# Side-chain swaps in a minibinder against a thioredoxin-like protein

The target was a thioredoxin-like protein from Cyperoideae.

Target sequence: MGNSCWKSYDYDIDEELDYSGTNICVIKNKDNLEKIISESTNTNKMVVMNFNATWCEPCIAASRFYIESSKKYPYFLFVAVDIDDLDELASAYGVDATPTFFFLLGGTTIDTLVGAHKEQFEKKMEILARYVPS

Starting binder sequence: DIITIIKKIIDYIIYILLKIVKELLYISFHKFKEFKELRRKLKKILEKLRKLYRKSNKIYKILMQ

The predicted pose of the binder on its target:
């Protein structure tokens, strides 16, 4: 009993979204976001916002290229917002799907991307990095 | 091994419950956004299931020493 079939089956039943140890700032409340936007305005830095959810599988896929991008563009401010923790904020931004990305300059949204579209995200980042001073 | 069989059964139950809770959260977000209390409770259940899975893994490692 407990022969090869049962003993050998090792499987990960759940993958969790995790930004610990990264440059990505996970927003816990509205005050955190207001601080980051104020700092970005004062320092003229772009803010990239990622609205996600812990139950959203595409958000896990997107996290890989989001973390990679945060390393490639360390002079931009990368933010993650959980739509369940900050539901009023998500509603105010009109977020109807996860993940949804917003690109902010001087507190103003200049572009958006809905969905875990790696190539589109990377193209937008390349364009923005060219035209926004680091 | 009986300990491994029990672990697999527990994992399967947790997996099914995770799928159900995730689907309910998806439905709640897309169709019942006004039901914030339900989503908060569902998210707490999700967190408890994840904690239970981590605890089950820890206990399994101890028993298999």
């Amino acid at each position: 009993m407990g022969n090869s079939c049962w003993k050998s089956y090792d499987y990960d039943i759940d993958e969790e979204l995790d930004y610990s140890g990264t440059n990505i700032c996970v927003i816990k409340n509205k005050d955190n976001l207001e601080k980051i936007i104020s700092e970005s305005t004062n320092t003229n830095k772009m803010v990239v916002m990622n609205f996600n959810a812990t139950w959203c599988e595409p958000c896990i896929a997107a996290s890989r290229f989001y973390i990679e991008s945060s390393k490639k563009y360390p002079y931009f401010l990368f933010v993650a917002v959980d739509i369940d923790d900050l539901d009023e904020l998500a509603s105010a931004y009109g977020v109807d799907a996860t993940p949804t990305f917003f690109f902010l300059l001087g507190g103003t949204t200049i572009d958006t991307l809905v969905g875990a579209h790696k190539e589109q995200f990377e193209k937008k980042m390349e364009i923005l990095a060219r035209y926004v001073p680091s | 091994d009986i300990i491994t069989i029990i672990k697999k059964i527990i994992d399967y139950i947790i997996y099914i419950l995770l799928k159900i809770v995730k689907e309910l959260l998806y439905i709640s977000f897309h169709k019942f956004k006004e039901f914030k209390e339900l989503r908060r409770k569902l998210k707490k259940i999700l967190e408890k299931l994840r904690k239970l899975y981590r605890k089950s893994n820890k206990i399994y490692k101890i028993l298999m020493q």

All structures and binding outcomes described here were computed, and none was measured.

## The surface around target Trp55

The first swap, Leu25Lys, replaced a leucine in binder helix 1 that rested against target Trp55. The variant was predicted to perform far worse than its parent, the starting design. It had no reliable docked position, possibly because a long, charged side chain was hard to accommodate beside the indole ring.

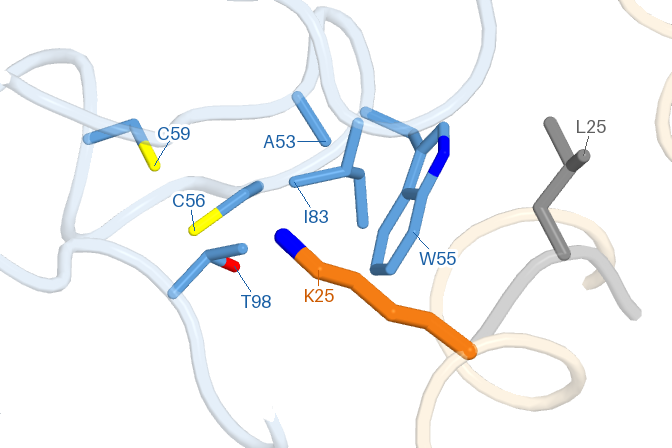
Leu25Lys laid onto the parent's pose near target Trp55 and Ile83, with the old side chain gray, the new one orange and target residues blue. Throughout, dashed lines are the polar contacts of just the one model drawn; the text goes by what most predictions agree on, which may be fewer bonds.

Tyr26Ala/Phe29Leu removed two helix 1 aromatics that touched target Trp55, with Phe29 also reaching target Ile83 and Asp96. The result was weaker predicted binding. The binder's placement became uncertain, probably through lost aromatic packing, although neither swap was tested alone.

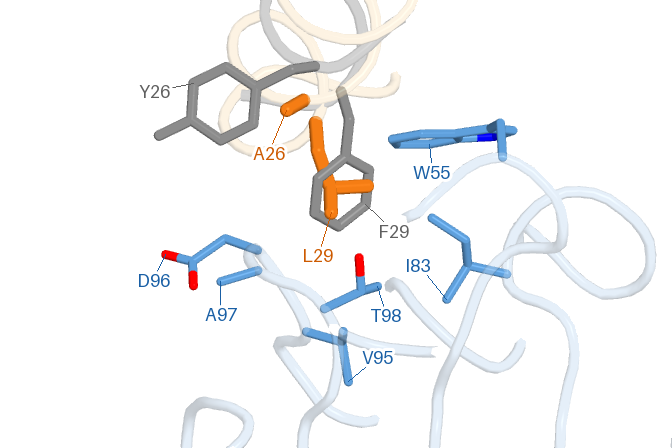
Tyr26Ala/Phe29Leu near target Trp55, Ile83 and Asp96.

## The target's N-terminal region

In helix 2, Arg50Lys changed an arginine that formed a salt bridge with target Asp14, lay against target Glu16 and hydrogen-bonded to the backbone of target Thr54. The swap reduced predicted affinity. No dependable pose emerged despite the retained charge, suggesting that arginine's reach and branched hydrogen-bonding group mattered.

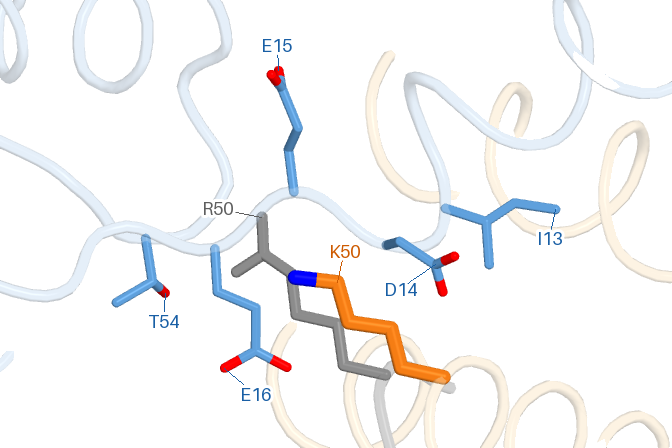
Arg50Lys near target Asp14, Glu16 and Thr54.

Tyr15Asn replaced a helix 1 tyrosine that leaned on target Ile13. The variant was computed to perform on par with the parent and was not kept. Asn15 touched target Tyr11 instead, while binder Lys8, Ile14 and Lys36 lost some packing. The ring therefore appeared dispensable.

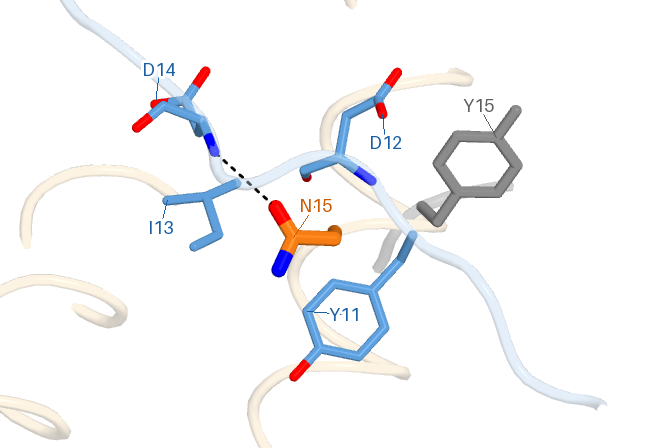
Tyr15Asn near target Tyr11 and Ile13.

Ser28Ile/Tyr53Asn altered a helix 1 serine with no stable target contact and a helix 2 tyrosine that touched target Ile13 and hydrogen-bonded to the backbone of target Tyr11. This pair was predicted to bind better and became the parent. Ile28 found no steady partner, and Asn53 kept only the Ile13 contact. Elsewhere, binder Asp11 gained a hydrogen bond to target Tyr9, and binder Arg40 a salt bridge to target Asp87. The helices may have seated more favorably, but neither swap could be credited alone.

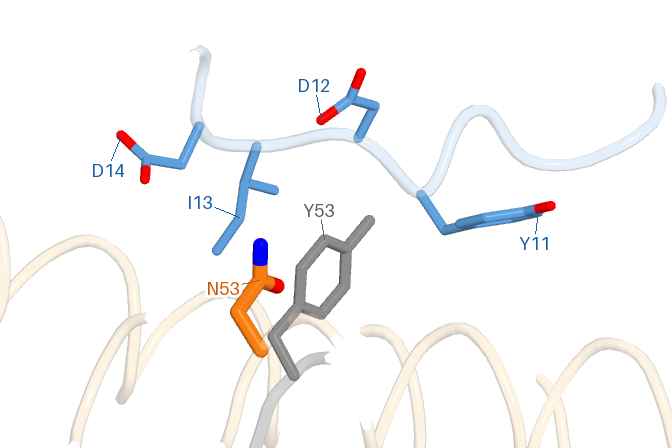
Tyr53Asn near target Tyr11 and Ile13.

Lys7Phe/Arg50Asn replaced a helix 1 lysine lying against target Tyr9 and Tyr11, along with the arginine linking target Asp14, Glu16 and Thr54. The swaps sharply reduced modelled affinity. The complex was poorly defined, plausibly because a short, neutral asparagine could not span that acidic site, though Phe7 may have contributed.

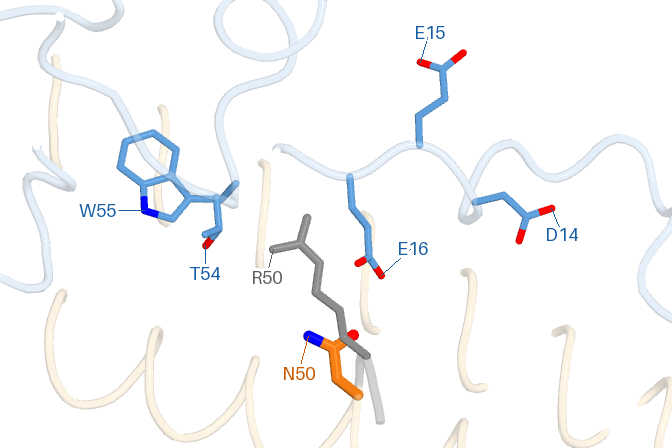
Arg50Asn near target Asp14, Glu16 and Thr54.

Arg50Glu/Arg54Pro changed the same arginine and its helix 2 neighbor, which formed a salt bridge with target Glu16. The variant was expected to perform far worse than the parent, and could not be placed reliably. Glutamate probably repelled the target's carboxylates, and proline may have distorted the helix.

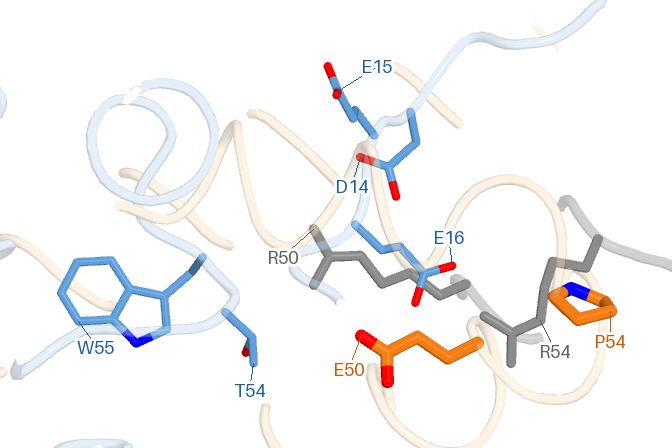
Arg50Glu/Arg54Pro laid onto the parent's pose near target Asp14, Glu16 and Thr54.

Thr4Leu/Arg40His exchanged a helix 1 threonine touching target Tyr9 and the helix 2 arginine paired with target Asp87. Predicted binding stayed about the same, and the parent was retained. Leu4 still met Tyr9, whereas His40 had no lasting contact. Either the salt bridge contributed little or the leucine offset its loss.

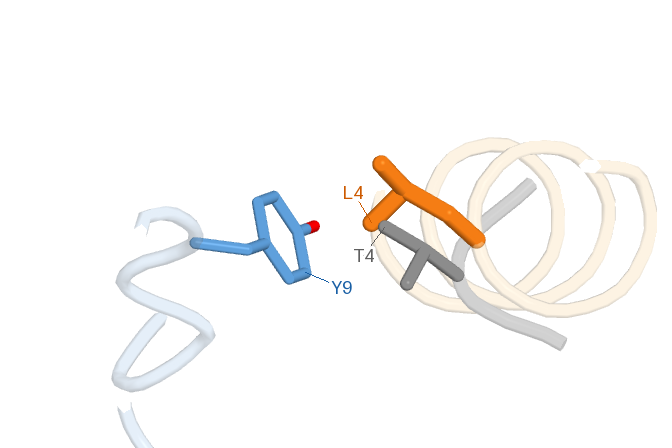
Thr4Leu beside target Tyr9.

Arg50Ile, made alone, again replaced the arginine that engaged target Asp14, Glu16 and Thr54. It greatly lowered computed affinity and left the docking unresolved. Isoleucine's side chain offered neither charge nor hydrogen bonds, the likely requirements of this site.

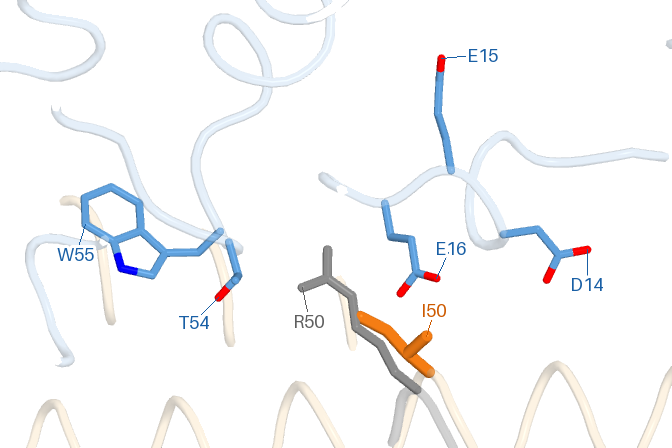
Arg50Ile near target Asp14, Glu16 and Thr54.

Asp1Asn neutralized the binder's first side chain, which only grazed target Trp6. The variant was predicted to match the parent and was not adopted. Asn1 settled against Trp6 and binder Phe29 reached target Thr98, but these contacts apparently added little.

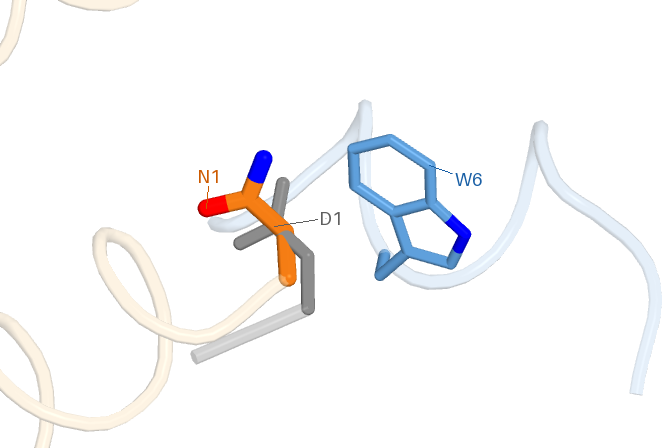
Asp1Asn beside target Trp6.

## Target Ile83, Glu16 and Tyr9

Phe29Lys/Arg54His replaced the ring that contacted target Trp55, Ile83 and Asp96, and the arginine paired with target Glu16. The outcome was poorer predicted binding. His54 hydrogen-bonded to Glu16, but Lys29 held no steady contact and the binder shifted. Its His30 met target Ile83 and Val95, while its Lys33 lost target Asp96 and its Lys7 and Asp11 lost interactions with target Tyr9. Either swap could have driven the movement.

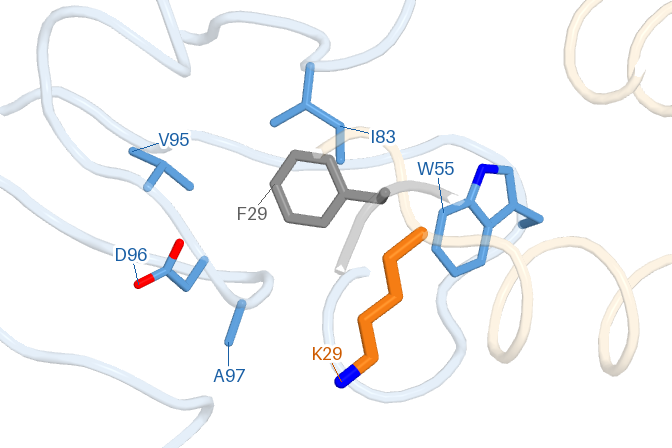
Phe29Lys near target Trp55, Ile83 and Asp96.

Arg54His was next made alone, changing only that partner of target Glu16. The swap enhanced predicted affinity and was carried forward. A hydrogen bond replaced the salt bridge, which did not by itself explain the gain, although a less flexible side chain may have cost less to order. The comparison implicated Phe29Lys in the preceding loss, consistent with a need for aromatic packing there.

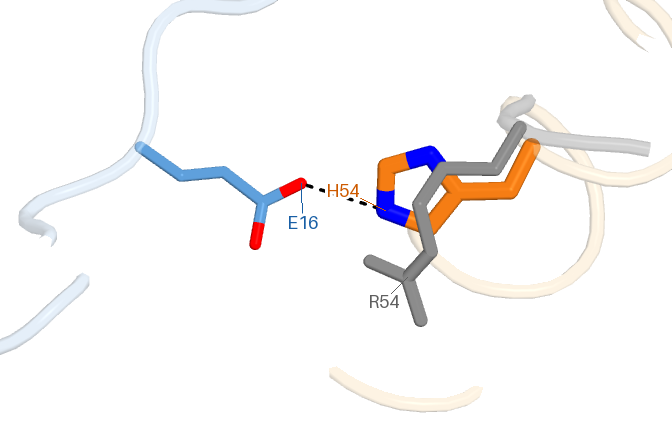
Arg54His beside target Glu16.

Tyr60Val/Gln65Met changed a helix 2 tyrosine resting on target Tyr9 and the binder's last residue, which had no regular partner. The variant performed far worse than the parent in the predictions. Neither new residue engaged the target steadily, and binder Thr4, Lys7 and Lys8 all lost their packing against Tyr9. Tyr60 may have held that ring against helix 1, although its swap was not isolated.

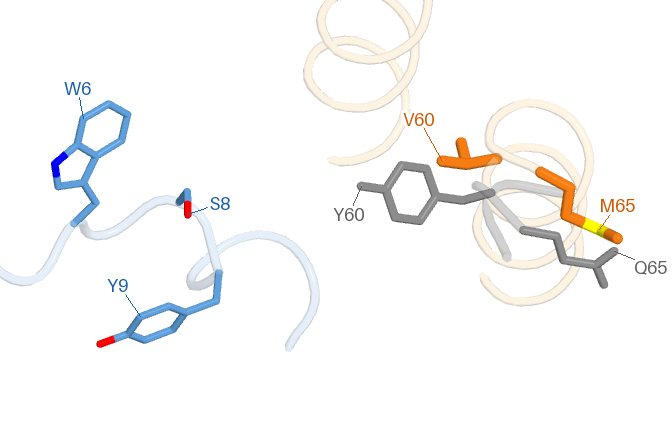
Tyr60Val/Gln65Met with target Trp6, Ser8 and Tyr9.

## Target Trp55 and the surrounding acidic residues

Lys22Ile replaced a helix 1 lysine that formed a salt bridge with target Asp14 and lay along target Trp55. Here the binder was expected to bind much more weakly. No convincing pose was found, suggesting that hydrophobic bulk could not substitute for lysine's charged tip.

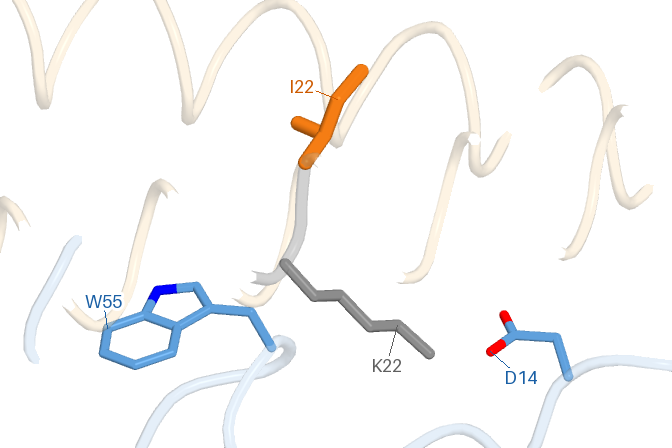
Lys22Ile laid onto the parent's pose near target Asp14 and Trp55.

Leu25Ser put a small polar residue in place of the leucine against target Trp55. The swap greatly enhanced predicted affinity, and this variant became the parent. Ser25 still touched Trp55. Binder Lys7 and Lys36 gained packing with target Tyr11 and Asp87, respectively, and binder Arg39 hydrogen-bonded to the backbone of target Ile83. Binder Phe29 lost target Ala97, and binder Lys43 lost target Thr54 and Asp84. Given the earlier lysine result, small size rather than polarity alone probably let the binder settle around the indole.

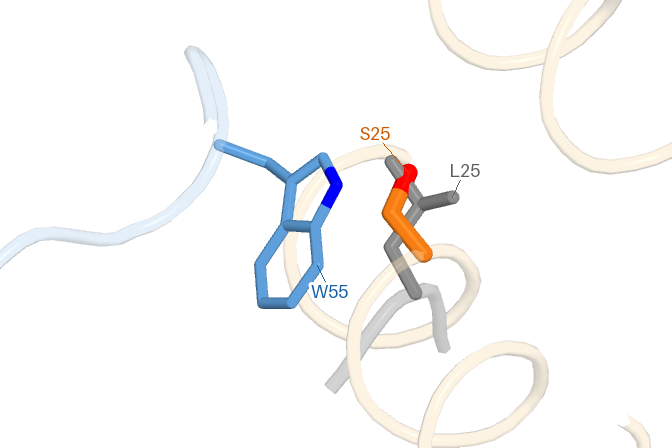
Leu25Ser beside target Trp55.

Lys43Trp replaced a helix 2 lysine that formed salt bridges with target Asp82 and Asp85. The variant was modelled as far worse than the parent, with no well-defined position on the target. A bulky, neutral ring was probably a poor partner for this cluster of carboxylates.

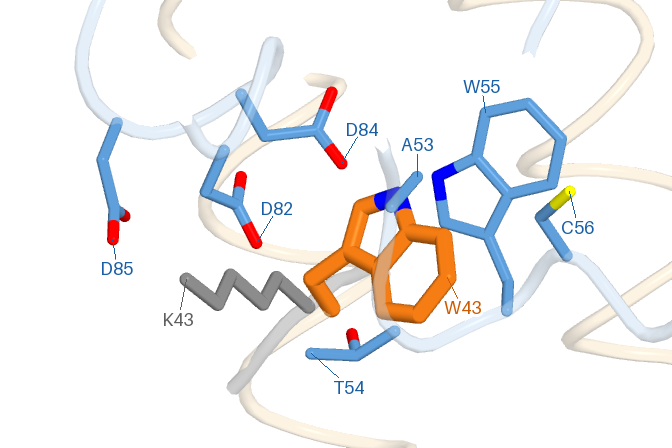
Lys43Trp laid onto the parent's pose near target Asp82, Asp84 and Asp85.

Arg40Asn changed a helix 2 arginine that, in this parent, only brushed target Asp84. Predicted binding was far weaker, and the pose was uncertain. The contacts did not explain this, particularly as histidine had been tolerated here alongside Thr4Leu in an earlier parent. Asparagine's low helix propensity was one possible cause.

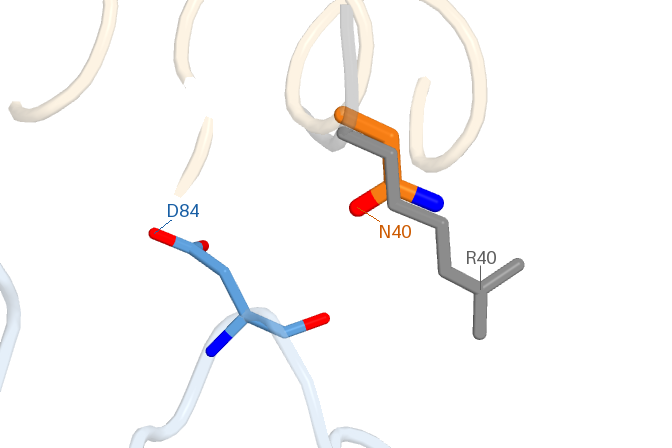
Arg40Asn laid onto the parent's pose near target Asp84.

Lys22Asn replaced the lysine that now paired with target Asp14 and Glu57 while touching target Trp55. The swap strongly reduced computed affinity. Asn22 kept the Trp55 contact but lacked the salt bridges, and the binder moved. Its Leu18 met target Ile13 and its Asn53 and Asn57 hydrogen-bonded to target Asp14, while its Thr4 and Lys7 lost their tyrosine contacts. As with isoleucine, the missing positive charge was the likely cause.

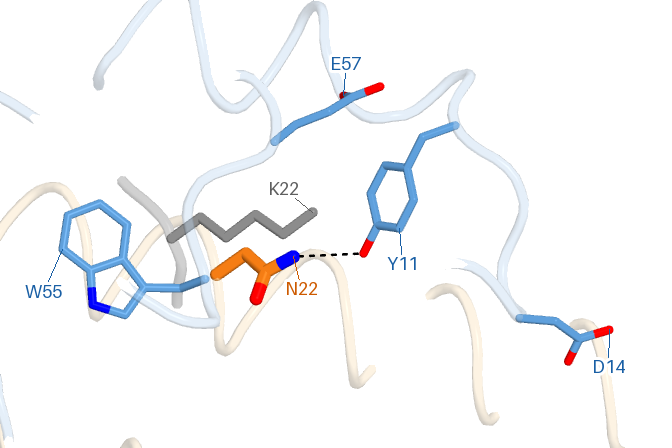
Lys22Asn near target Asp14, Trp55 and Glu57.

## The whole interface

The best design carried Leu25Ser/Ser28Ile/Tyr53Asn/Arg54His. It had a confidently modelled interface and was predicted to bind far better than the starting design.

Final binder sequence: DIITIIKKIIDYIIYILLKIVKELSYIIFHKFKEFKELRRKLKKILEKLRKLNHKSNKIYKILMQ

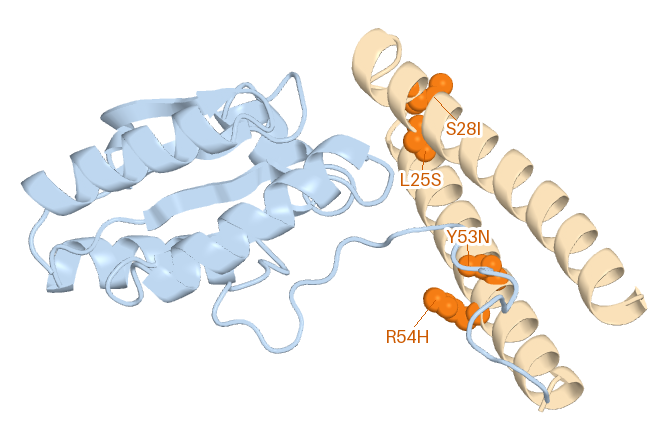
The final complex, with the target pale blue, the binder pale orange and side chains that differ from the start shown as orange spheres.

The predictions favored positive binder side chains facing the target's acidic residues: Lys22 at Asp14 and Glu57, Lys43 at Asp82 and Asp85, and specifically arginine at position 50, between Asp14 and the Thr54 backbone. They also favored aromatic binder residues, with Phe29 against target Trp55 and Ile83 and, on evidence from paired swaps only, Tyr26 against target Trp55 and Tyr60 against target Tyr9.

A small serine was preferred at binder position 25, histidine at 54, and Ile28 with Asn53 as a pair, while positions 1, 4 and 15 tolerated the swaps tried. The predictions argued against neutralizing or reversing the key positive charges, placing lysine at 25 or 29, introducing asparagine at 40 and, less certainly, putting proline within helix 2.